Scientist: The target is a winged helix-turn-helix domain-containing protein from Betaproteobacteria.

Target sequence: MPVEMPVETRVKTPEKILAALMARPDLTLAGLASSIGKSLSAVERATARLVREEKLRFVGPKKGGHWEVLE

Starting antibody Fv, numbered sequentially along each chain: VH: QVQLQESGPGLVKPSQTLSLSCTVSGGSVSLTRYLWSWIRQYPGKGLEWIGYIVGYFYREYNPSLKSRITISQHTSENQFSLKLNSVTVADTAVYYCARSSKRFPPSGIFGIWGQGTMVTVSS VL: QSVLTQPPSASGSPGQSVTISCTGTSSFDLGGKYVSWYQHHPGKAPKLIISEDNKRPSGVPDRFSGSKSGNTASLTVSGLQAEDEAEYYCSSVGSGGEPVFGGGTKLTVL

Modelled complex:
Amino acid sequence: MPVEMPVETRVKTPEKILAALMARPDLTLAGLASSIGKSLSAVERATARLVREEKLRFVGPKKGGHWEVLE
Amino acid sequence: QVQLQESGPGLVKPSQTLSLSCTVSGGSVSLTRYLWSWIRQYPGKGLEWIGYIVGYFYREYNPSLKSRITISQHTSENQFSLKLNSVTVADTAVYYCARSSKRFPPSGIFGIWGQGTMVTVSS
Amino acid sequence: QSVLTQPPSASGSPGQSVTISCTGTSSFDLGGKYVSWYQHHPGKAPKLIISEDNKRPSGVPDRFSGSKSGNTASLTVSGLQAEDEAEYYCSSVGSGGEPVFGGGTKLTVL
């Protein structure tokens, strides 16, 4: 039997992003990357995809705005 | 509509682990757009946030309690749970589960609460 | 010991207005944060009555209103009714995003 990895290591990057932004909606992309242990470029691609899929929205100015997790 | 219901033992002895469940009905505990939270109220006193879970993996805990807390999601039962280790009489409280969200400017909003379950820690 | 200070009690007669304050301590800046208010009748689930300083969720009577100025948020209950007798808690978040609650105010309707 393969060694069971911790639950957190099985979570895909988009799911980590949604969870972290639900808890901390004012994270910058750099802060989000640090928070979930991913590269900035991975976070940038995944957030762009989530926005295109209407699962995530950025509200307000680039400085001082925040994220909304959508239904 | 979404409803929350706490369950667990009403009496726990000192040094034991308090274990509570919150059953979610009318919605799914696995939704990642909500924080699934635990709050408690001391007898005759105010409310204290214990912690929350988002999805099944992202947790934040009250710093004063975090060494003793585990909050977990149980998707097959549509529940989330609280374990609080090494309880003392000071942990006697009504325990609430709640569904919450964050807003900006910074705020926590606890939109839906369970009715609460009284837990007494006594020999 | 909350960083949000509320008076322990408040009272008013039916039909009057009562305002309950919620002030950040010297170490807690409430000005850049939203405040929410909860009504709690003992033995029942707490109920959100004000979010985002002054927004009333659906189903909350318009006699409940909220405001914030400087480091103090206020809940006003106008046209007091017997069922308004309850505990009222303000809430916001600390610098780490952790939820905090005020100490609570027991409102008595005389």

All structures and binding outcomes here are computed, not measured.

What does VH Ser100→Arg do?

Colleague: It ranks lower than the starting design. The serine, in CDR-H3, has no steady target contact, and with arginine the complex cannot be placed reliably. A long, charged side chain may fit poorly here, but the contacts don't show why.

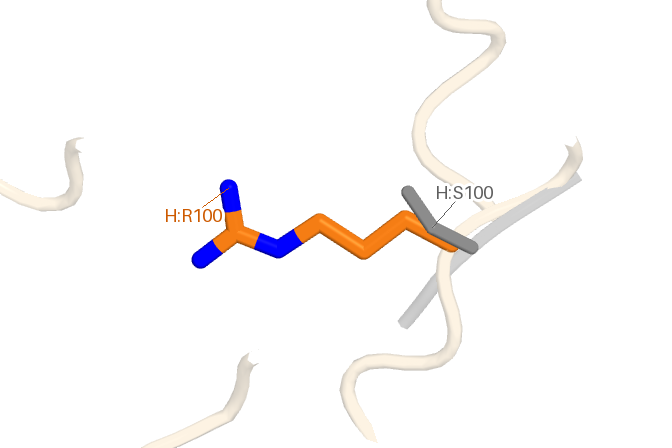
VH Ser100→Arg overlaid on the earlier pose, old side chain gray and new orange, with no target residue (blue in these close-ups) near enough to draw. In every panel, a dashed line is a polar contact in that particular model; some don't hold up in repeat predictions, and the text doesn't count them.

Scientist: And VH Tyr58→Arg, in CDR-H2?

Colleague: Predicted affinity is lower. The tyrosine lies against the target's Ala19, Ala20 and Ala23, while arginine leaves the pose uncertain. Those helical alanines form a nonpolar patch that probably suits a ring better than a flexible, charged chain.

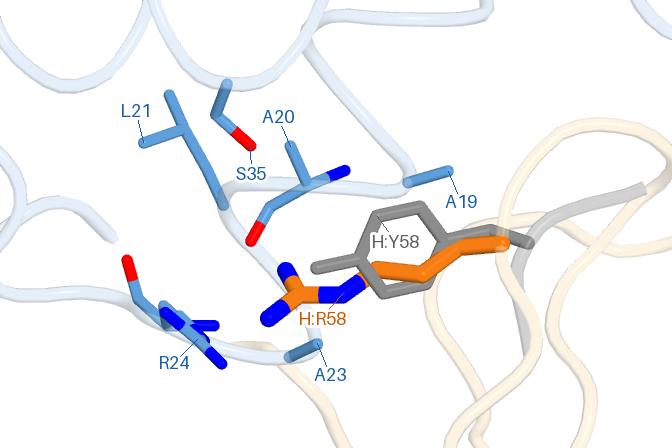
VH Tyr58→Arg overlaid on the earlier pose, near target Ala19, Ala20 and Ala23.

Scientist: What about VH Tyr58→Asn/VL Gly96→His?

Colleague: The pair is expected to hurt. VH Tyr58 covers the alanine patch and VL Gly96 grazes target Arg24, but the mutant has no dependable pose. Small, polar asparagine may cover the patch poorly, though either mutation could be responsible.

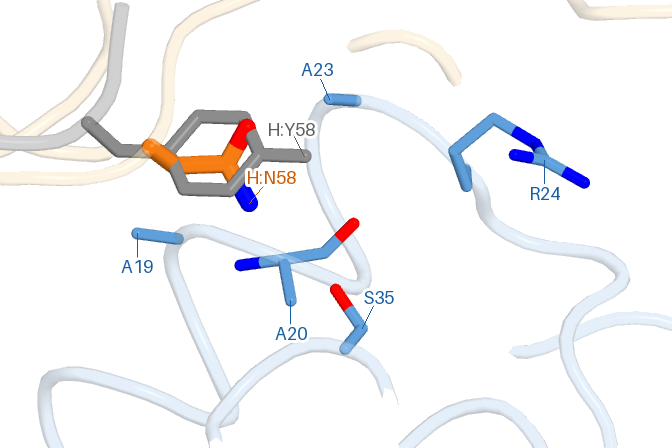
VH Tyr58→Asn with target Ala19, Ala20 and Ala23.

Scientist: How does VH Tyr58→Trp fare?

Colleague: It ranks far higher and becomes the running best. Tryptophan keeps target Ala20 and Ala23 and trades Ala19 for Ser35, while VH Phe57 loses target Glu8. I infer that the broad indole covers this surface better, spanning the alanines and a second helix.

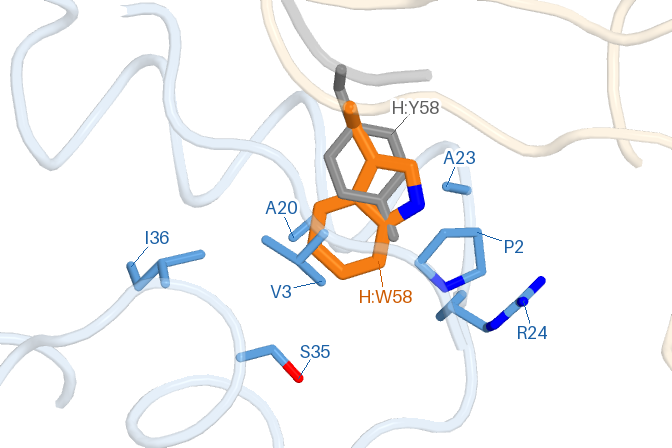
VH Tyr58→Trp with target Ala20, Ala23 and Ser35.

Scientist: With that tryptophan kept, what about VH Tyr56→Ala/Phe104→Leu?

Colleague: It ranks about level, so the running best stays. VH Tyr56 rests on target Val11, whereas alanine only skims Val7, Glu8 and Val11. Leucine loses VH Phe104's contacts with target Asp26 and His66. Elsewhere, VH Thr32 gains a hydrogen bond to the backbone of target Glu71, and VH Trp58 takes over target Ala19 from VH Phe57. These gains may offset the losses.

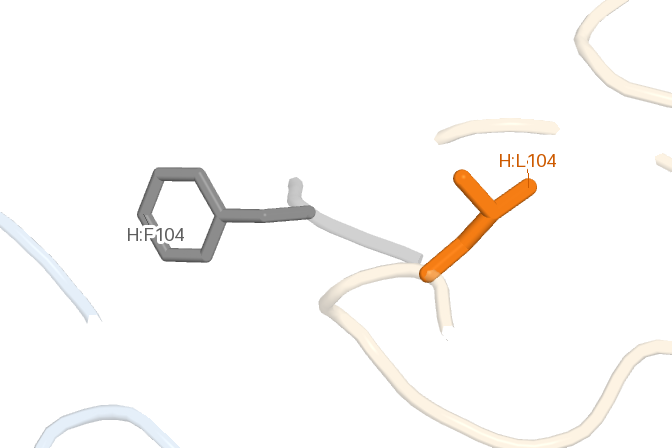
VH Phe104→Leu, the old binder overlaid on the new pose, with no target residue near enough to draw.

Scientist: And VH Tyr56→Leu alone?

Colleague: Predicted affinity is essentially unchanged, and the mutation is not kept. Leucine meets target Val11 as tyrosine does, so a nonpolar side chain seems sufficient for that contact. VH Phe57 regains target Glu8, while VH Phe104 loses target Asp26.

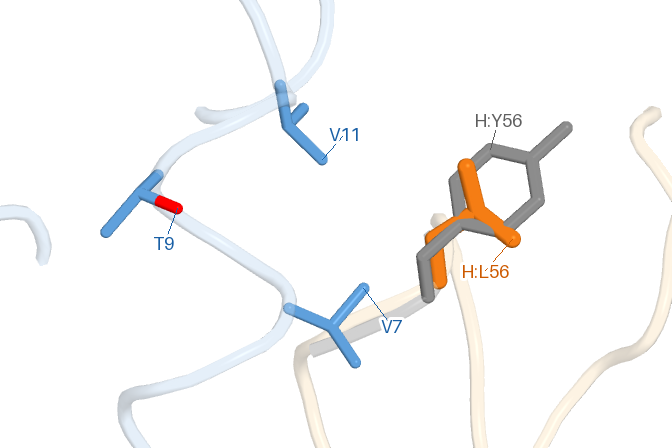
VH Tyr56→Leu with target Val7, Thr9 and Val11.

Scientist: What happens with VH Tyr34→His/Tyr52→Val?

Colleague: This design is predicted to impair binding. VH Tyr34 brushes target Met22 and VH Tyr52 sits against target Ala23, but neither replacement holds a contact. The pose shifts: VH Trp58 leaves target Ala23 for Ala19 and Ile36, and VH Lys102 loses its hydrogen bond to the Ala23 backbone. One or both tyrosines may help seat the helix.

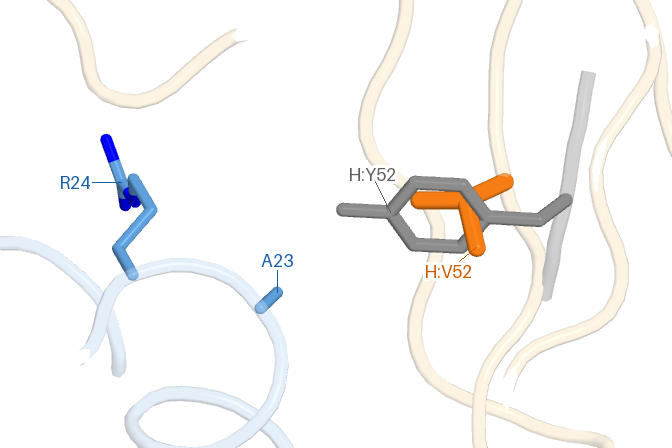
VH Tyr52→Val with target Ala23 and Arg24.

Scientist: What about VH Pro106→Tyr, in CDR-H3?

Colleague: It ranks higher and is the new running best. The proline makes no lasting contact, and tyrosine only just reaches target Asp26. Meanwhile, VH Pro105 settles against target Asp26 and His66, and VH Phe104 gives up Asp26. The benefit may come from rearranging the loop more than from the tyrosine's own contact.

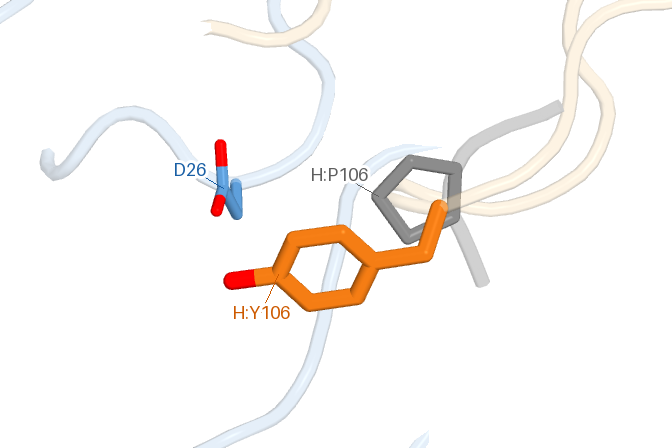
VH Pro106→Tyr with target Asp26.

Scientist: And next door, VH Pro105→Val?

Colleague: That is expected to hurt. Valine loses the proline's contacts with target Asp26 and His66 and only grazes Pro25. Proline's ring restrains the backbone, which plausibly holds the loop against this part of the target.

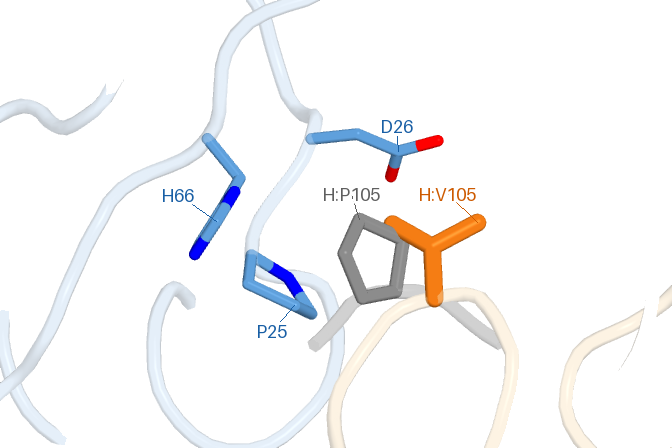
VH Pro105→Val with target Pro25, Asp26 and His66.

Scientist: How about VH Tyr56→Leu/Ser101→Asn?

Colleague: The pair ranks lower. VH Tyr56 touches target Val7 in the running best, whereas leucine meets Val11. Asparagine, like serine, only brushes target Met22. VH Pro105 loses target Asp26 and His66, although VH Phe104 recovers Asp26. Leucine's earlier neutrality points toward asparagine disturbing CDR-H3, but the background has changed, so that remains uncertain.

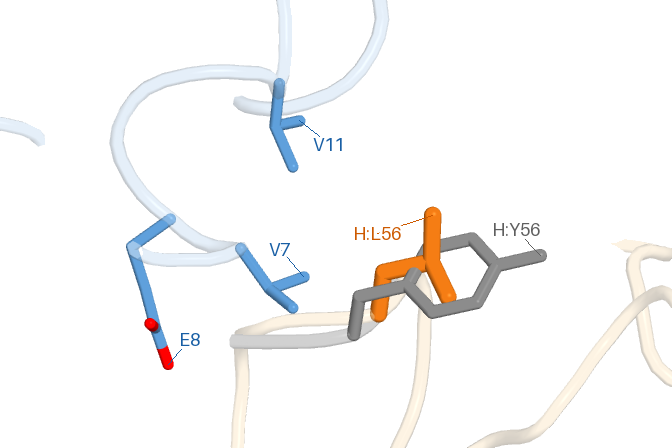
VH Tyr56→Leu with target Val7, Glu8 and Val11.

Scientist: What does VH Thr32→Ile/Tyr56→Phe give?

Colleague: Predicted affinity is higher, and both mutations carry forward. In CDR-H1, threonine has only glancing contact with target Leu18 and Met22, while isoleucine nestles against Leu18, Ala19, Val69 and Glu71. Phenylalanine keeps the tyrosine's contact with target Val7. VH Trp58 gains target Ala19, and VH Leu35 loses target Met22. Isoleucine suits its mostly nonpolar surroundings, but neither mutation can be credited alone.

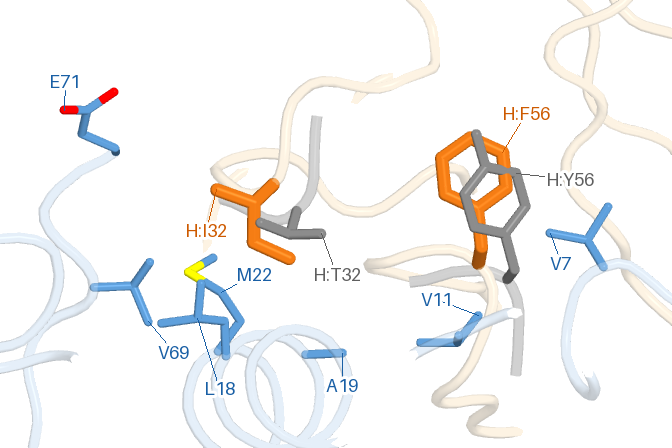
VH Thr32→Ile/Tyr56→Phe with target Val7, Leu18, Ala19, Val69 and Glu71.

Scientist: And VH Val54→Ile?

Colleague: It is predicted to impair binding. Isoleucine keeps valine's contacts with target Ala19 and Met22 and adds Ala23. However, VH Ile32 loses target Val69 and VH Phe57 loses target Ala19. The extra carbon may crowd a snug site at its neighbors' expense.

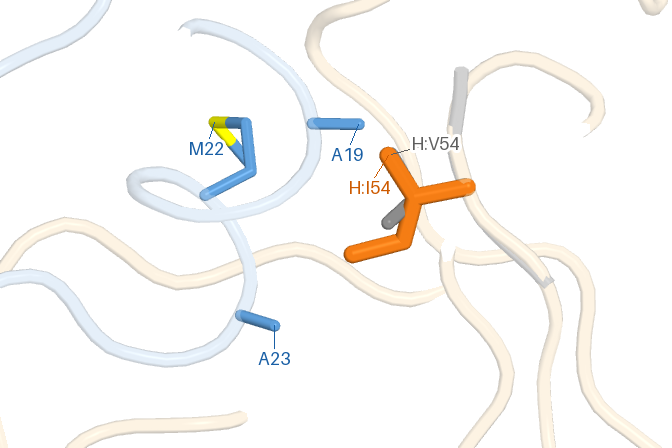
VH Val54→Ile with target Ala19, Met22 and Ala23.

Scientist: What about VH Phe56→Ile?

Colleague: It ranks far lower. The contact moves from target Val7 to Val11, while VH Ile32 loses target Val69 and VH Phe57 loses target Ile36. Leucine and alanine appear here in earlier neutral designs, so losing the ring is an incomplete explanation. Isoleucine's branching next to the backbone may distort CDR-H2.

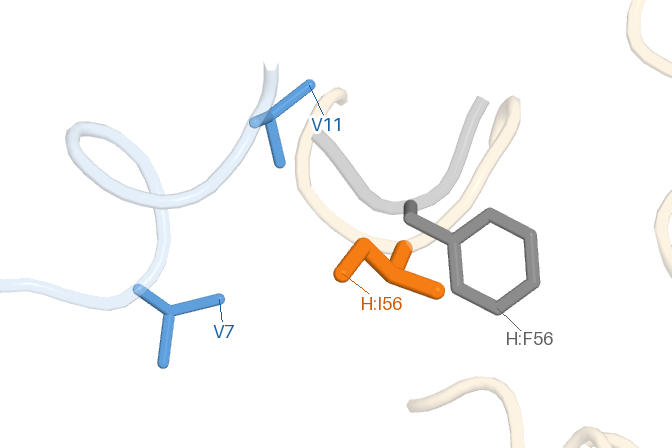
VH Phe56→Ile with target Val7 and Val11.

Scientist: And VH Gly55→Val/Glu60→Met?

Colleague: Predicted affinity is much lower. The glycine lies lightly against target Val11 and Ala19, and the glutamate forms a salt bridge with target Arg24. The mutant gives no trustworthy pose. Methionine cannot pair with that charge, and valine may crowd or strain the loop, but their effects can't be separated.

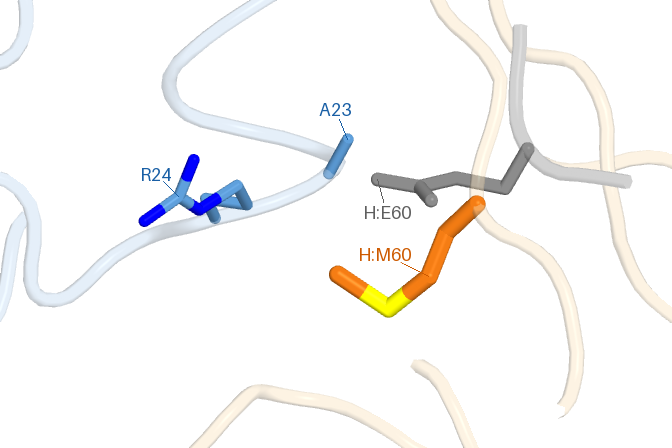
VH Glu60→Met with target Ala23 and Arg24.

Scientist: What comes of VH Ser100→Ile/VL Gly97→His?

Colleague: This is predicted to improve binding and becomes the running best. Neither original residue holds a target contact, nor does the isoleucine. The histidine, in CDR-L3, lies along target Arg24, Pro25 and Asp26 and hydrogen-bonds to Asp26. VH Lys102 also gains a hydrogen bond to the backbone of target Met22. Histidine's polar ring suits this charged loop, though isoleucine could contribute indirectly.

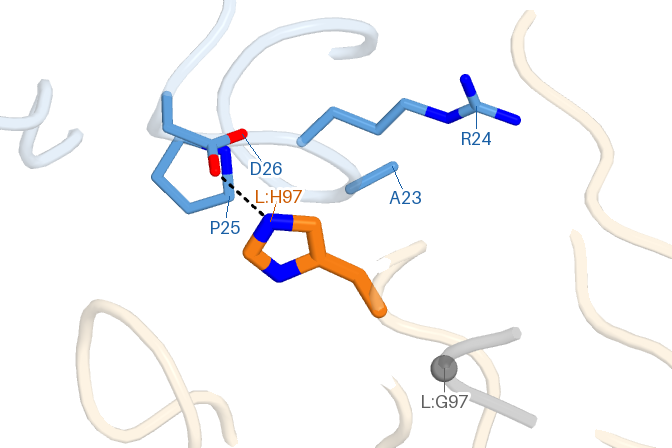
VL Gly97→His with target Arg24, Pro25 and Asp26.

Scientist: Which design is best overall?

Colleague: That last one, which ranks far higher than the start and has a confidently predicted interface. It carries VH Thr32→Ile/Tyr56→Phe/Tyr58→Trp/Ser100→Ile/Pro106→Tyr and VL Gly97→His.

Final sequences: VH: QVQLQESGPGLVKPSQTLSLSCTVSGGSVSLIRYLWSWIRQYPGKGLEWIGYIVGFFWREYNPSLKSRITISQHTSENQFSLKLNSVTVADTAVYYCARISKRFPYSGIFGIWGQGTMVTVSS VL: QSVLTQPPSASGSPGQSVTISCTGTSSFDLGGKYVSWYQHHPGKAPKLIISEDNKRPSGVPDRFSGSKSGNTASLTVSGLQAEDEAEYYCSSVGSGHEPVFGGGTKLTVL

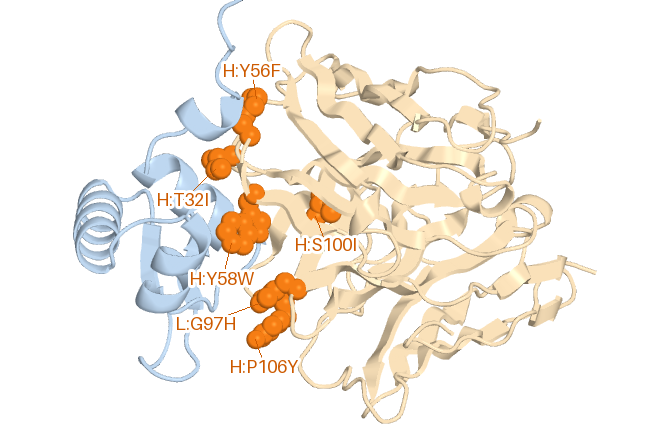
The final complex, target pale blue and binder pale orange, with side chains that differ from the start as orange spheres.

Scientist: So what does this target want from a binder?

Colleague: The predictions favor nonpolar cover for the target's helix from Leu18 to Ala23. The clearest preference is for a broad aromatic at VH 58, with tryptophan reaching from the alanines to target Ser35. Around it sit VH Ile32, Tyr52, a compact Val54 and Phe57, with VH Phe56 against target Val7.

At the edges, the favored design pairs charges and makes hydrogen bonds. VH Arg59 bridges to target Glu8, and VH Glu60 to target Arg24. VH Tyr106 and VL His97 both hydrogen-bond to target Asp26, and VH Lys102 to the target's Met22 backbone. VH Pro105 rests on target His66, and VH Phe104 covers target Met22, Pro25, Glu68 and Val69.

The predictions argue against arginine at VH 58 or 100, isoleucine at VH 54 or 56, and valine at VH 105. With less certainty, since these come from paired mutations, they also discourage asparagine at VH 58 or 101, shrinking VH Tyr34 and Tyr52, and replacing VH Gly55 and Glu60.